Researcher: The target is the head decoration protein: MGMYGIETRTYEAKNFFAGDFQTLTETGTAGGELVEHTPVTENSEGKIVAVTAETVANVVGITAAAAAADEPVVYYMTGEFFQEALNMPDGVTAEDIKGPLRKMSIFLRTLN
The starting design is a 63-residue minibinder: MSEEEMLEMMLERVVENLGKMYEYLLEHDKDSPASKATRREMREGQNVNLMLRRMLKAVRAAQ

This is the structural model for those sequences.
């Protein structure tokens, strides 16, 4: 059972991380419920919230794990990720956010 | 110029250079000495990127 569990976790990581680039993280306070692998921005209170179509240009990272409102949330500030593994908020496409993420030194790749 | 503007210029240059290094790695053999050196420089550049983003946040919060 442990061998299968290890292989499962490894497979899931391959579907998200597109390369060997260093990922640097930051911890913020979630401004609402956040799910894993969500593009995020800072709201006016300095809390971390999912981007919207209106805030996509202000993206600061991608969540590394889920977080409840007002709890700590860890997010990647750098890295190379498969865009298909991102939890895109409604109204946000990979094409919309690829440029803003690149300005954060976060690079999106396509699985195919 | 202001401290904020200076940090913004520095950050823009760092991120631009990281993007050029990334483009190099996409177009060249990942195992070449040049690609390996570029990856090392990117790692250093990412640390500078993070430092500048933290400094810029602090400067903006003080205003």
């Amino acid at each position: 059972m442990g061998m299968y569990g290890i292989e499962t976790r490894t497979y899931e990581a391959k579907n998200f991380f597109a390369g060997d680039f260093q990922t640097l993280t930051e911890t913020g306070t979630a401004g609402g419920e956040l799910v894993e692998h969500t593009p995020v921005t800072e709201n006016s209170e300095g809390k971390i919230v999912a981007v919207t179509a209106e805030t996509v240009a202000n993206v600061v990272g991608i969540t590394a794990a889920a977080a409840a409102a007002d709890e700590p949330v860890v997010y990647y500030m750098t890295g190379e990720f498969f865009q298909e593994a991102l939890n895109m908020p409604d109204g946000v496409t990979a094409e919309d956010i690829k440029g803003p993420l690149r300005k954060m030194s976060i690079f999106l790749r396509t699985l195919n | 110029m202001s401290e904020e503007e200076m940090l913004e210029m520095m950050l823009e240059r760092v991120v631009e250079n990281l993007g050029k290094m990334y483009e190099y790695l996409l177009e060249h053999d990942k195992d070449s000495p040049a690609s390996k050196a570029t990856r090392r420089e990117m790692r250093e550049g990412q640390n500078v990127n993070l430092m500048l983003r933290r400094m810029l946040k602090a400067v903006r919060a003080a205003q």
Where do they meet?

Modeller: The binder's first helix lies against the target's Phe21, Phe107 and basic Arg102, Lys103 and Arg109. Its second runs from the target's Phe21 loop past Leu24, Met77 and Met104 to acidic Glu26 and Glu42. All structures and effects on binding here are computed, not measured.

Researcher: What comes of swapping the binder's Val15 to Asp, Gln46 to Asn, Arg53 to Phe and Lys57 to His?

Modeller: Predicted binding is much weaker, with no reliable placement. Originally, first-helix Val15 touches target Lys103, while the other three make polar contacts from the second helix. Phenylalanine cannot reproduce Arg53's hydrogen bonds to the target backbone, though any of the swaps could contribute.

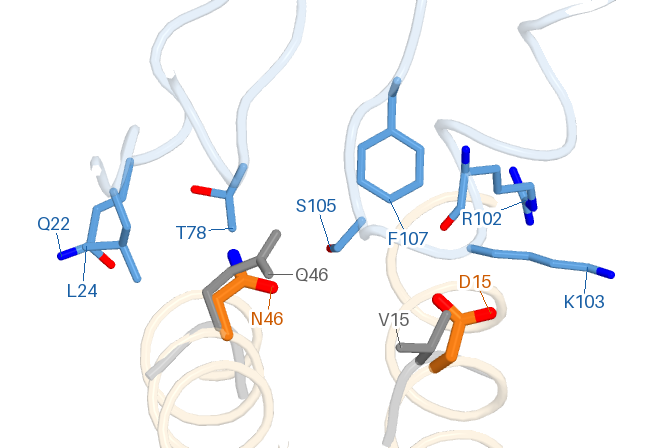
Gln46 to Asn and Val15 to Asp are overlaid on the earlier pose near target Lys103 and Ser105, with old side chains gray, new ones orange and target residues blue. These views use one predicted model apiece and draw its polar contacts as dashes; only those that persist from model to model count as bonds in the text.

Researcher: And Lys57 to Ser alone?

Modeller: Predicted affinity is lower, and the pose is uncertain. Lys57 forms a salt bridge with target Glu42, which short, neutral serine presumably cannot replace.

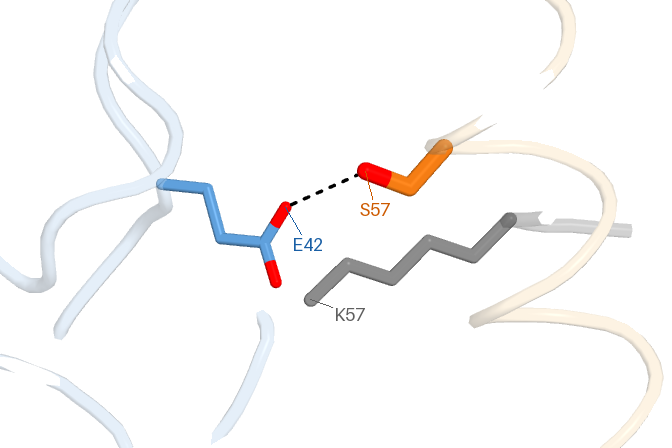
Lys57 to Ser is shown with target Glu42.

Researcher: What about Arg39 to Asn, in the second helix?

Modeller: That is predicted to be harmful. Arg39 only grazes target Phe21 and the candidate has no dependable pose, so the contacts leave this unexplained.

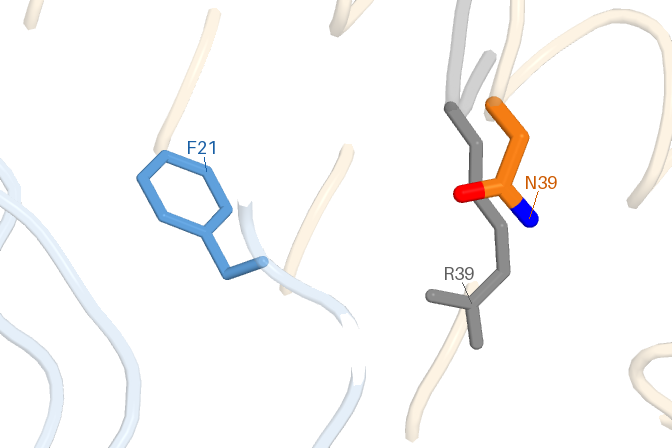
Arg39 to Asn appears beside target Phe21.

Researcher: Arg43 to Asn with Leu50 to Val, on the same helix?

Modeller: Predicted binding is much stronger, and both swaps are kept. Arg43 hardly reaches the target, whereas Asn43 rests against target Gln22 and hydrogen-bonds to its backbone. Val50 retains leucine's contacts with target Leu24 and Met77, and binder Arg54 gains a bond to target Thr25's backbone. Smaller side chains may let the helix settle better, but neither swap can be credited alone.

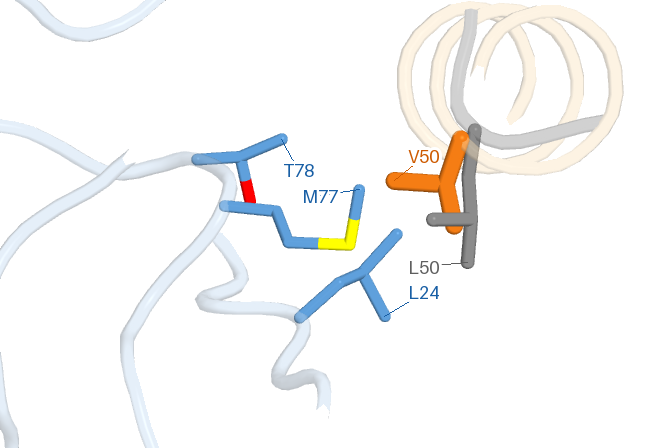
Leu50 to Val is drawn with target Leu24, Met77 and Thr78.

Researcher: From there, Gln46 to Leu?

Modeller: Predicted affinity is about the same, so Gln46 stays. Leucine keeps contact with target Thr78 and adds Gln22, but gives up a hydrogen bond to Ser105's backbone, perhaps an even trade.

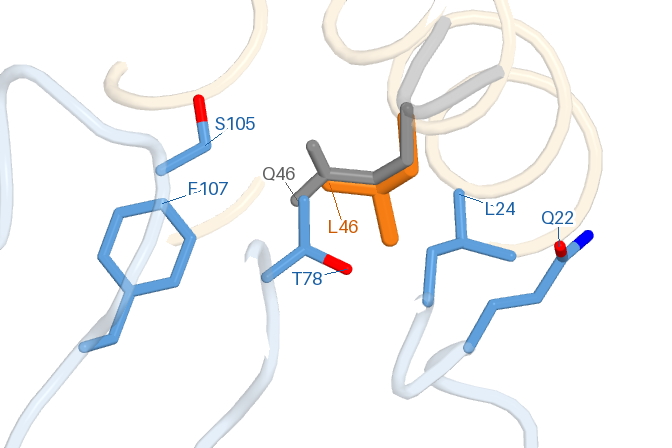
Gln46 to Leu appears among target Gln22, Thr78 and Ser105.

Researcher: Suppose Gln46 to Leu comes with Val50 to Tyr, Arg53 to Trp and Lys57 to Thr?

Modeller: Predicted binding is far weaker, and the binder cannot be placed with confidence. The side chains that bond to the target's Val60, Met77 and Met104 backbone and pair with its Glu42 are gone. The large rings may also crowd the surface around target Met77.

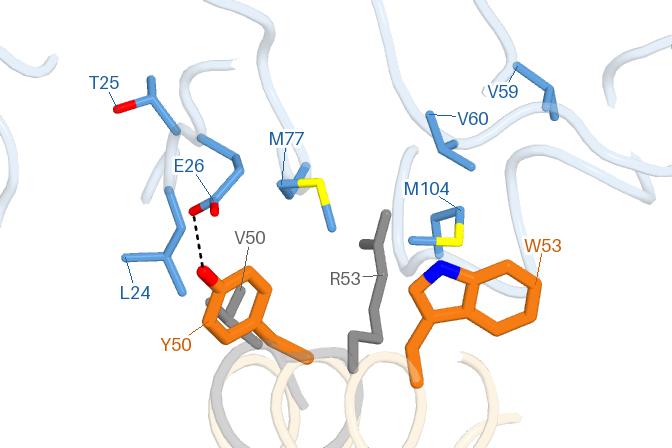
Arg53 to Trp and Val50 to Tyr are shown with target Leu24, Val60, Met77 and Met104.

Researcher: How does Glu23 to Asp fare, in the first helix?

Modeller: Predicted affinity is higher, making this the best design so far. Both acids form a salt bridge with target Arg102. The shorter one may hold it with less flexibility, though the contacts show no difference.

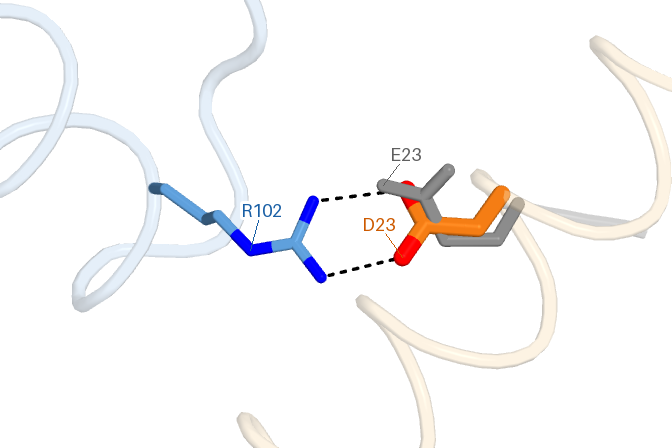
Glu23 to Asp is drawn beside target Arg102.

Researcher: What of Gly19 to Asp, Asp23 to Glu, Met42 to Ala and Lys57 to Ala?

Modeller: Together they are predicted to be very harmful. Asp19 replaces glycine's backbone bond to target Arg102 with a salt bridge, and Glu23 still pairs with that arginine. However, Ala42 loses target Phe107, Ala57 loses target Glu42, and binder Tyr22 no longer bonds to target Glu80. Those losses plausibly outweigh the new pair.

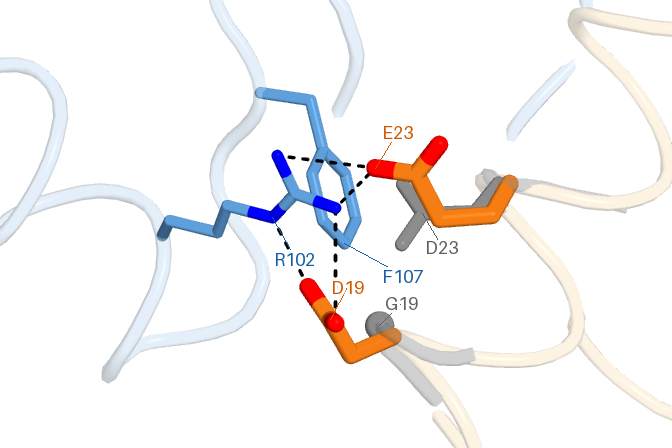
Gly19 to Asp and Asp23 to Glu appear with target Arg102 and Phe107.

Researcher: Arg53 to Lys and Arg54 to Tyr?

Modeller: Predicted affinity is much lower. Arg53 bonds to the target backbone at Val60 and Met77, while lysine bonds to Met104 and Ser105 instead. Tyr54 touches target Leu24 but forfeits the Glu26 salt bridge and Thr25 backbone bond. Arginine can donate several hydrogen bonds at once, which may suit these strands.

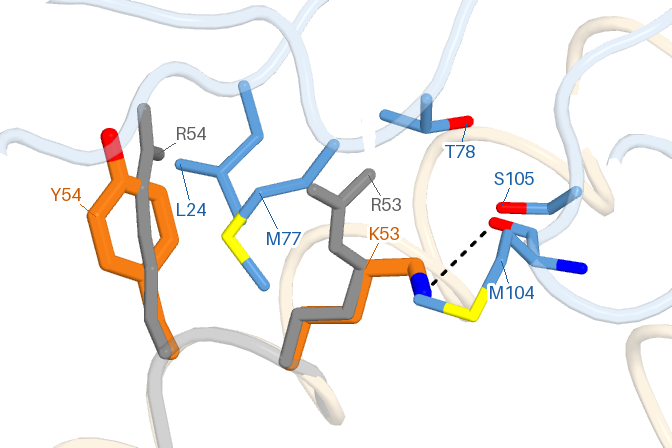
Arg53 to Lys and Arg54 to Tyr are shown near target Leu24, Met77 and Met104, with the old binder overlaid on the new pose.

Researcher: And Leu26 to Arg with Met42 to Lys?

Modeller: This candidate's predicted binding is weaker. First-helix Leu26 lies against target Arg109, so arginine there brings like charges together. Lys42 keeps target Phe21 and bonds to Asp20's backbone, but loses Phe107. Repulsion and poorer hydrophobic packing could both matter.

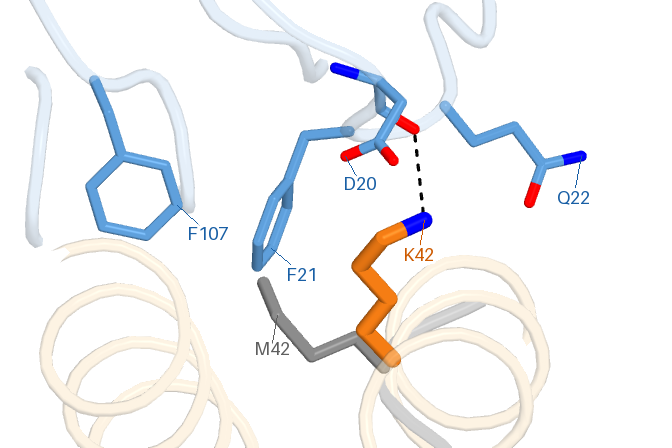
Met42 to Lys is drawn with target Asp20, Phe21 and Phe107.

Researcher: What does Gln46 to Leu do now that the binder has Asp23?

Modeller: It is predicted to be harmless but no help, and is not kept. Added contact with target Phe21 and Gln22 seems to offset the lost hydrogen bond to Ser105.

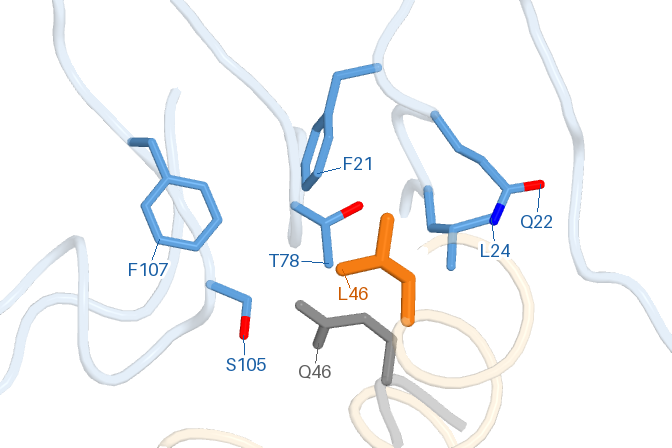
Gln46 to Leu is shown among target Phe21, Gln22, Thr78 and Ser105.

Researcher: How about Gly19 to Glu, Asn43 to Asp, Gln46 to Leu and Asn49 to Tyr?

Modeller: Predicted binding is stronger, and all four carry forward. Where glycine offers only a backbone bond, Glu19 forms salt bridges with target Arg102 and Lys103. Asn43 by now only brushes target Gln22, while Asp43 bonds to it through its own backbone. Leu46 trades the target Ser105 bond for contact with Phe21. Tyr49 keeps asparagine's bond to target Met104's backbone and adds packing against Thr78, Met104 and Ser105. Charge pairing and broader packing may both help, but their shares are unknown.

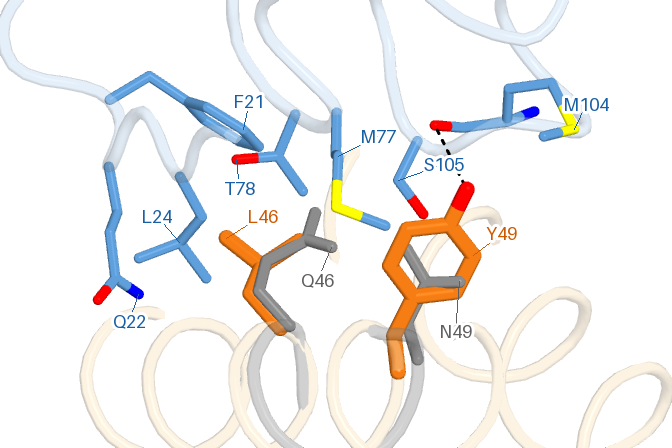
Gln46 to Leu and Asn49 to Tyr appear with target Phe21, Thr78, Met104 and Ser105.

Researcher: Then Val15 to Asp, Arg39 to Lys, Tyr49 to Gln and Arg53 to Leu?

Modeller: Predicted affinity is far lower. Asp15 still touches target Lys103, but binder Glu19 loses its bridge to that lysine. Lys39 drops the salt bridge and backbone bond that Arg39 now makes with target Asp20. Gln49 lacks the ring's packing, and Leu53 touches target Met77 without bonding to Val60. The damage may be cumulative.

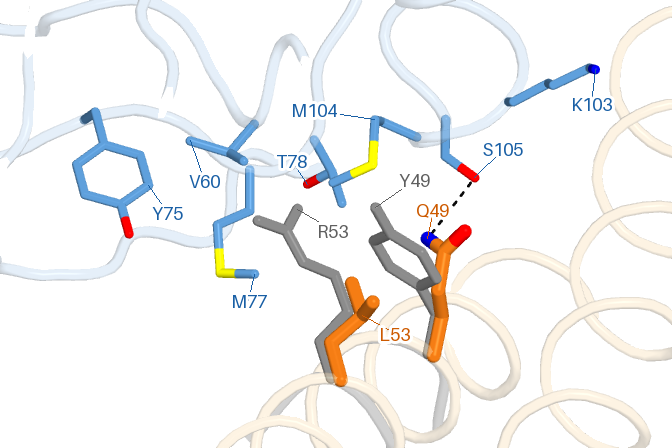
Tyr49 to Gln and Arg53 to Leu are drawn with target Val60, Met77 and Met104.

Researcher: And Tyr49 to Gln by itself?

Modeller: Predicted binding is essentially unchanged, and Tyr49 stays. Glutamine hydrogen-bonds to target Ser105 and the Met104 backbone, while binder Arg53 gains bonds to the target backbone, possibly compensating for the ring. This swap alone therefore does not explain the previous candidate.

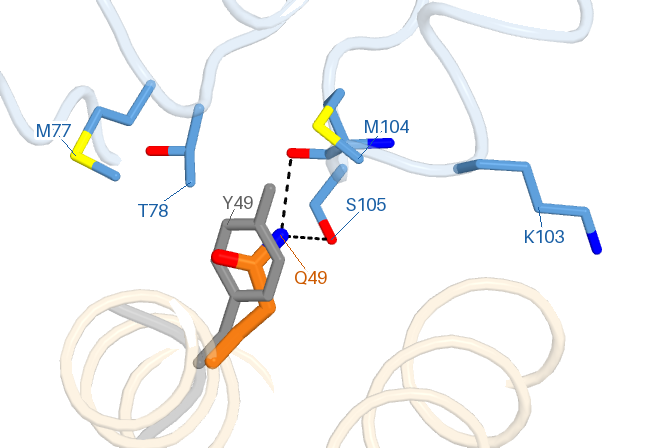
Tyr49 to Gln appears beside target Thr78, Met104 and Ser105.

Researcher: What happens with Val15 to Tyr and Asn47 to Leu?

Modeller: The pair is predicted to be very harmful. Second-helix Leu47 rests on target Leu24, which asparagine only skims. Tyr15 still touches target Lys103, but binder Glu19 again loses its bridge there, and Tyr49 loses target Thr78. Replacing valine may disturb the lysine's position, though Leu47 could share the blame.

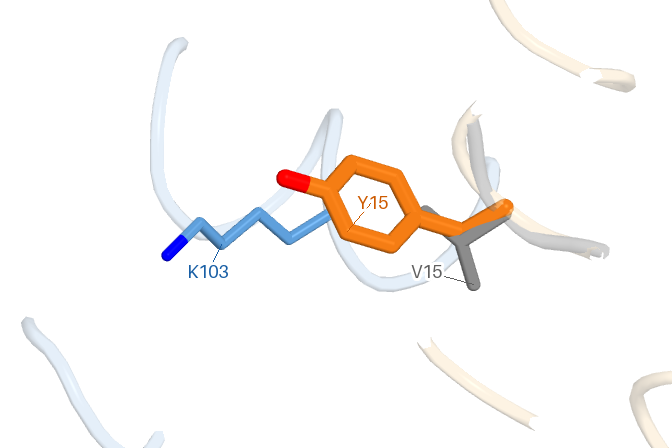
Val15 to Tyr is shown with target Lys103.

Researcher: Met42 to Phe?

Modeller: Predicted affinity hardly moves, so Met42 remains. Both side chains contact target Phe21 and Phe107, suggesting that either hydrophobic group suits this aromatic patch.

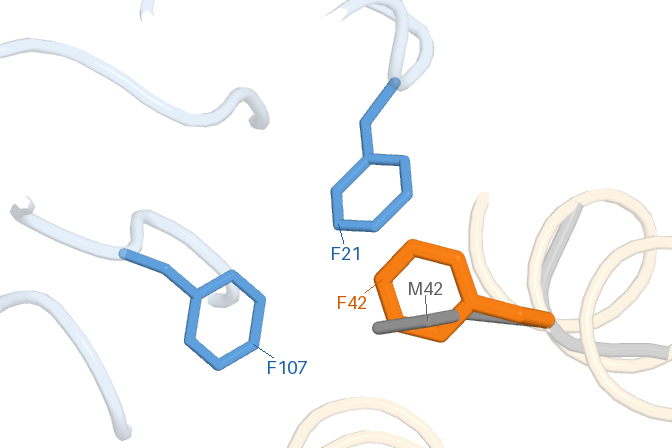
Met42 to Phe is drawn with target Phe21 and Phe107.

Researcher: And Met42 to Tyr with Tyr49 to Phe?

Modeller: Predicted binding is much weaker than for the best design so far. Tyr42 keeps target Phe21 but loses Phe107. Phe49 packs as tyrosine does, without the bond to target Met104's backbone. A hydroxyl may be unwelcome at 42, or a hydrogen-bond donor missed at 49; this candidate cannot separate the two.

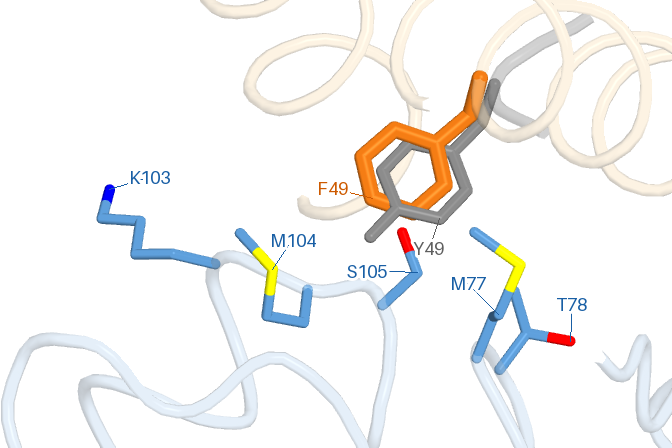
Tyr49 to Phe appears with target Thr78, Met104 and Ser105.

Researcher: Which design is best overall?

Modeller: The one carrying Gly19 to Glu, Glu23 to Asp, Arg43 to Asp, Gln46 to Leu, Asn49 to Tyr and Leu50 to Val. Its predicted binding is much stronger than the start's, and its interface is confidently modelled. Its sequence is: MSEEEMLEMMLERVVENLEKMYDYLLEHDKDSPASKATRREMDEGLNVYVMLRRMLKAVRAAQ

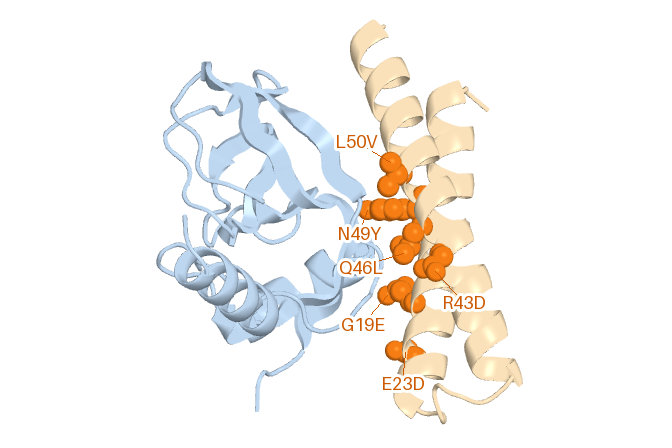
The whole complex shows the target in pale blue and the binder in pale orange, with side chains that differ from the start as orange spheres.

Researcher: So what does this target want from a binder?

Modeller: The predictions favor complementary charges around a hydrophobic middle. On the first helix, that means Glu19 and Asp23 facing the target's basic helix, Val15 beside target Lys103, and Tyr22 against target Phe21, Glu80 and Phe107. On the second, Arg39, Arg54 and Lys57 pair with target Asp20, Glu26 and Glu42 respectively, while Arg53 bonds to the target backbone.

In between, they favor Met or Phe at binder position 42 against the target's two phenylalanines, and a compact hydrophobic residue at 50 against target Leu24 and Met77. Position 43 does well with Asn or Asp, 46 accepts Gln or Leu, and 49 accepts Tyr or Gln, both able to bond to target Met104's backbone.

They disfavor short, neutral replacements for binder Arg39 or Lys57. With less certainty, because those swaps come in groups, they also argue against replacing Val15, Arg53 or Arg54, putting a positive charge beside target Arg109, or giving position 42 a side chain that loses target Phe107.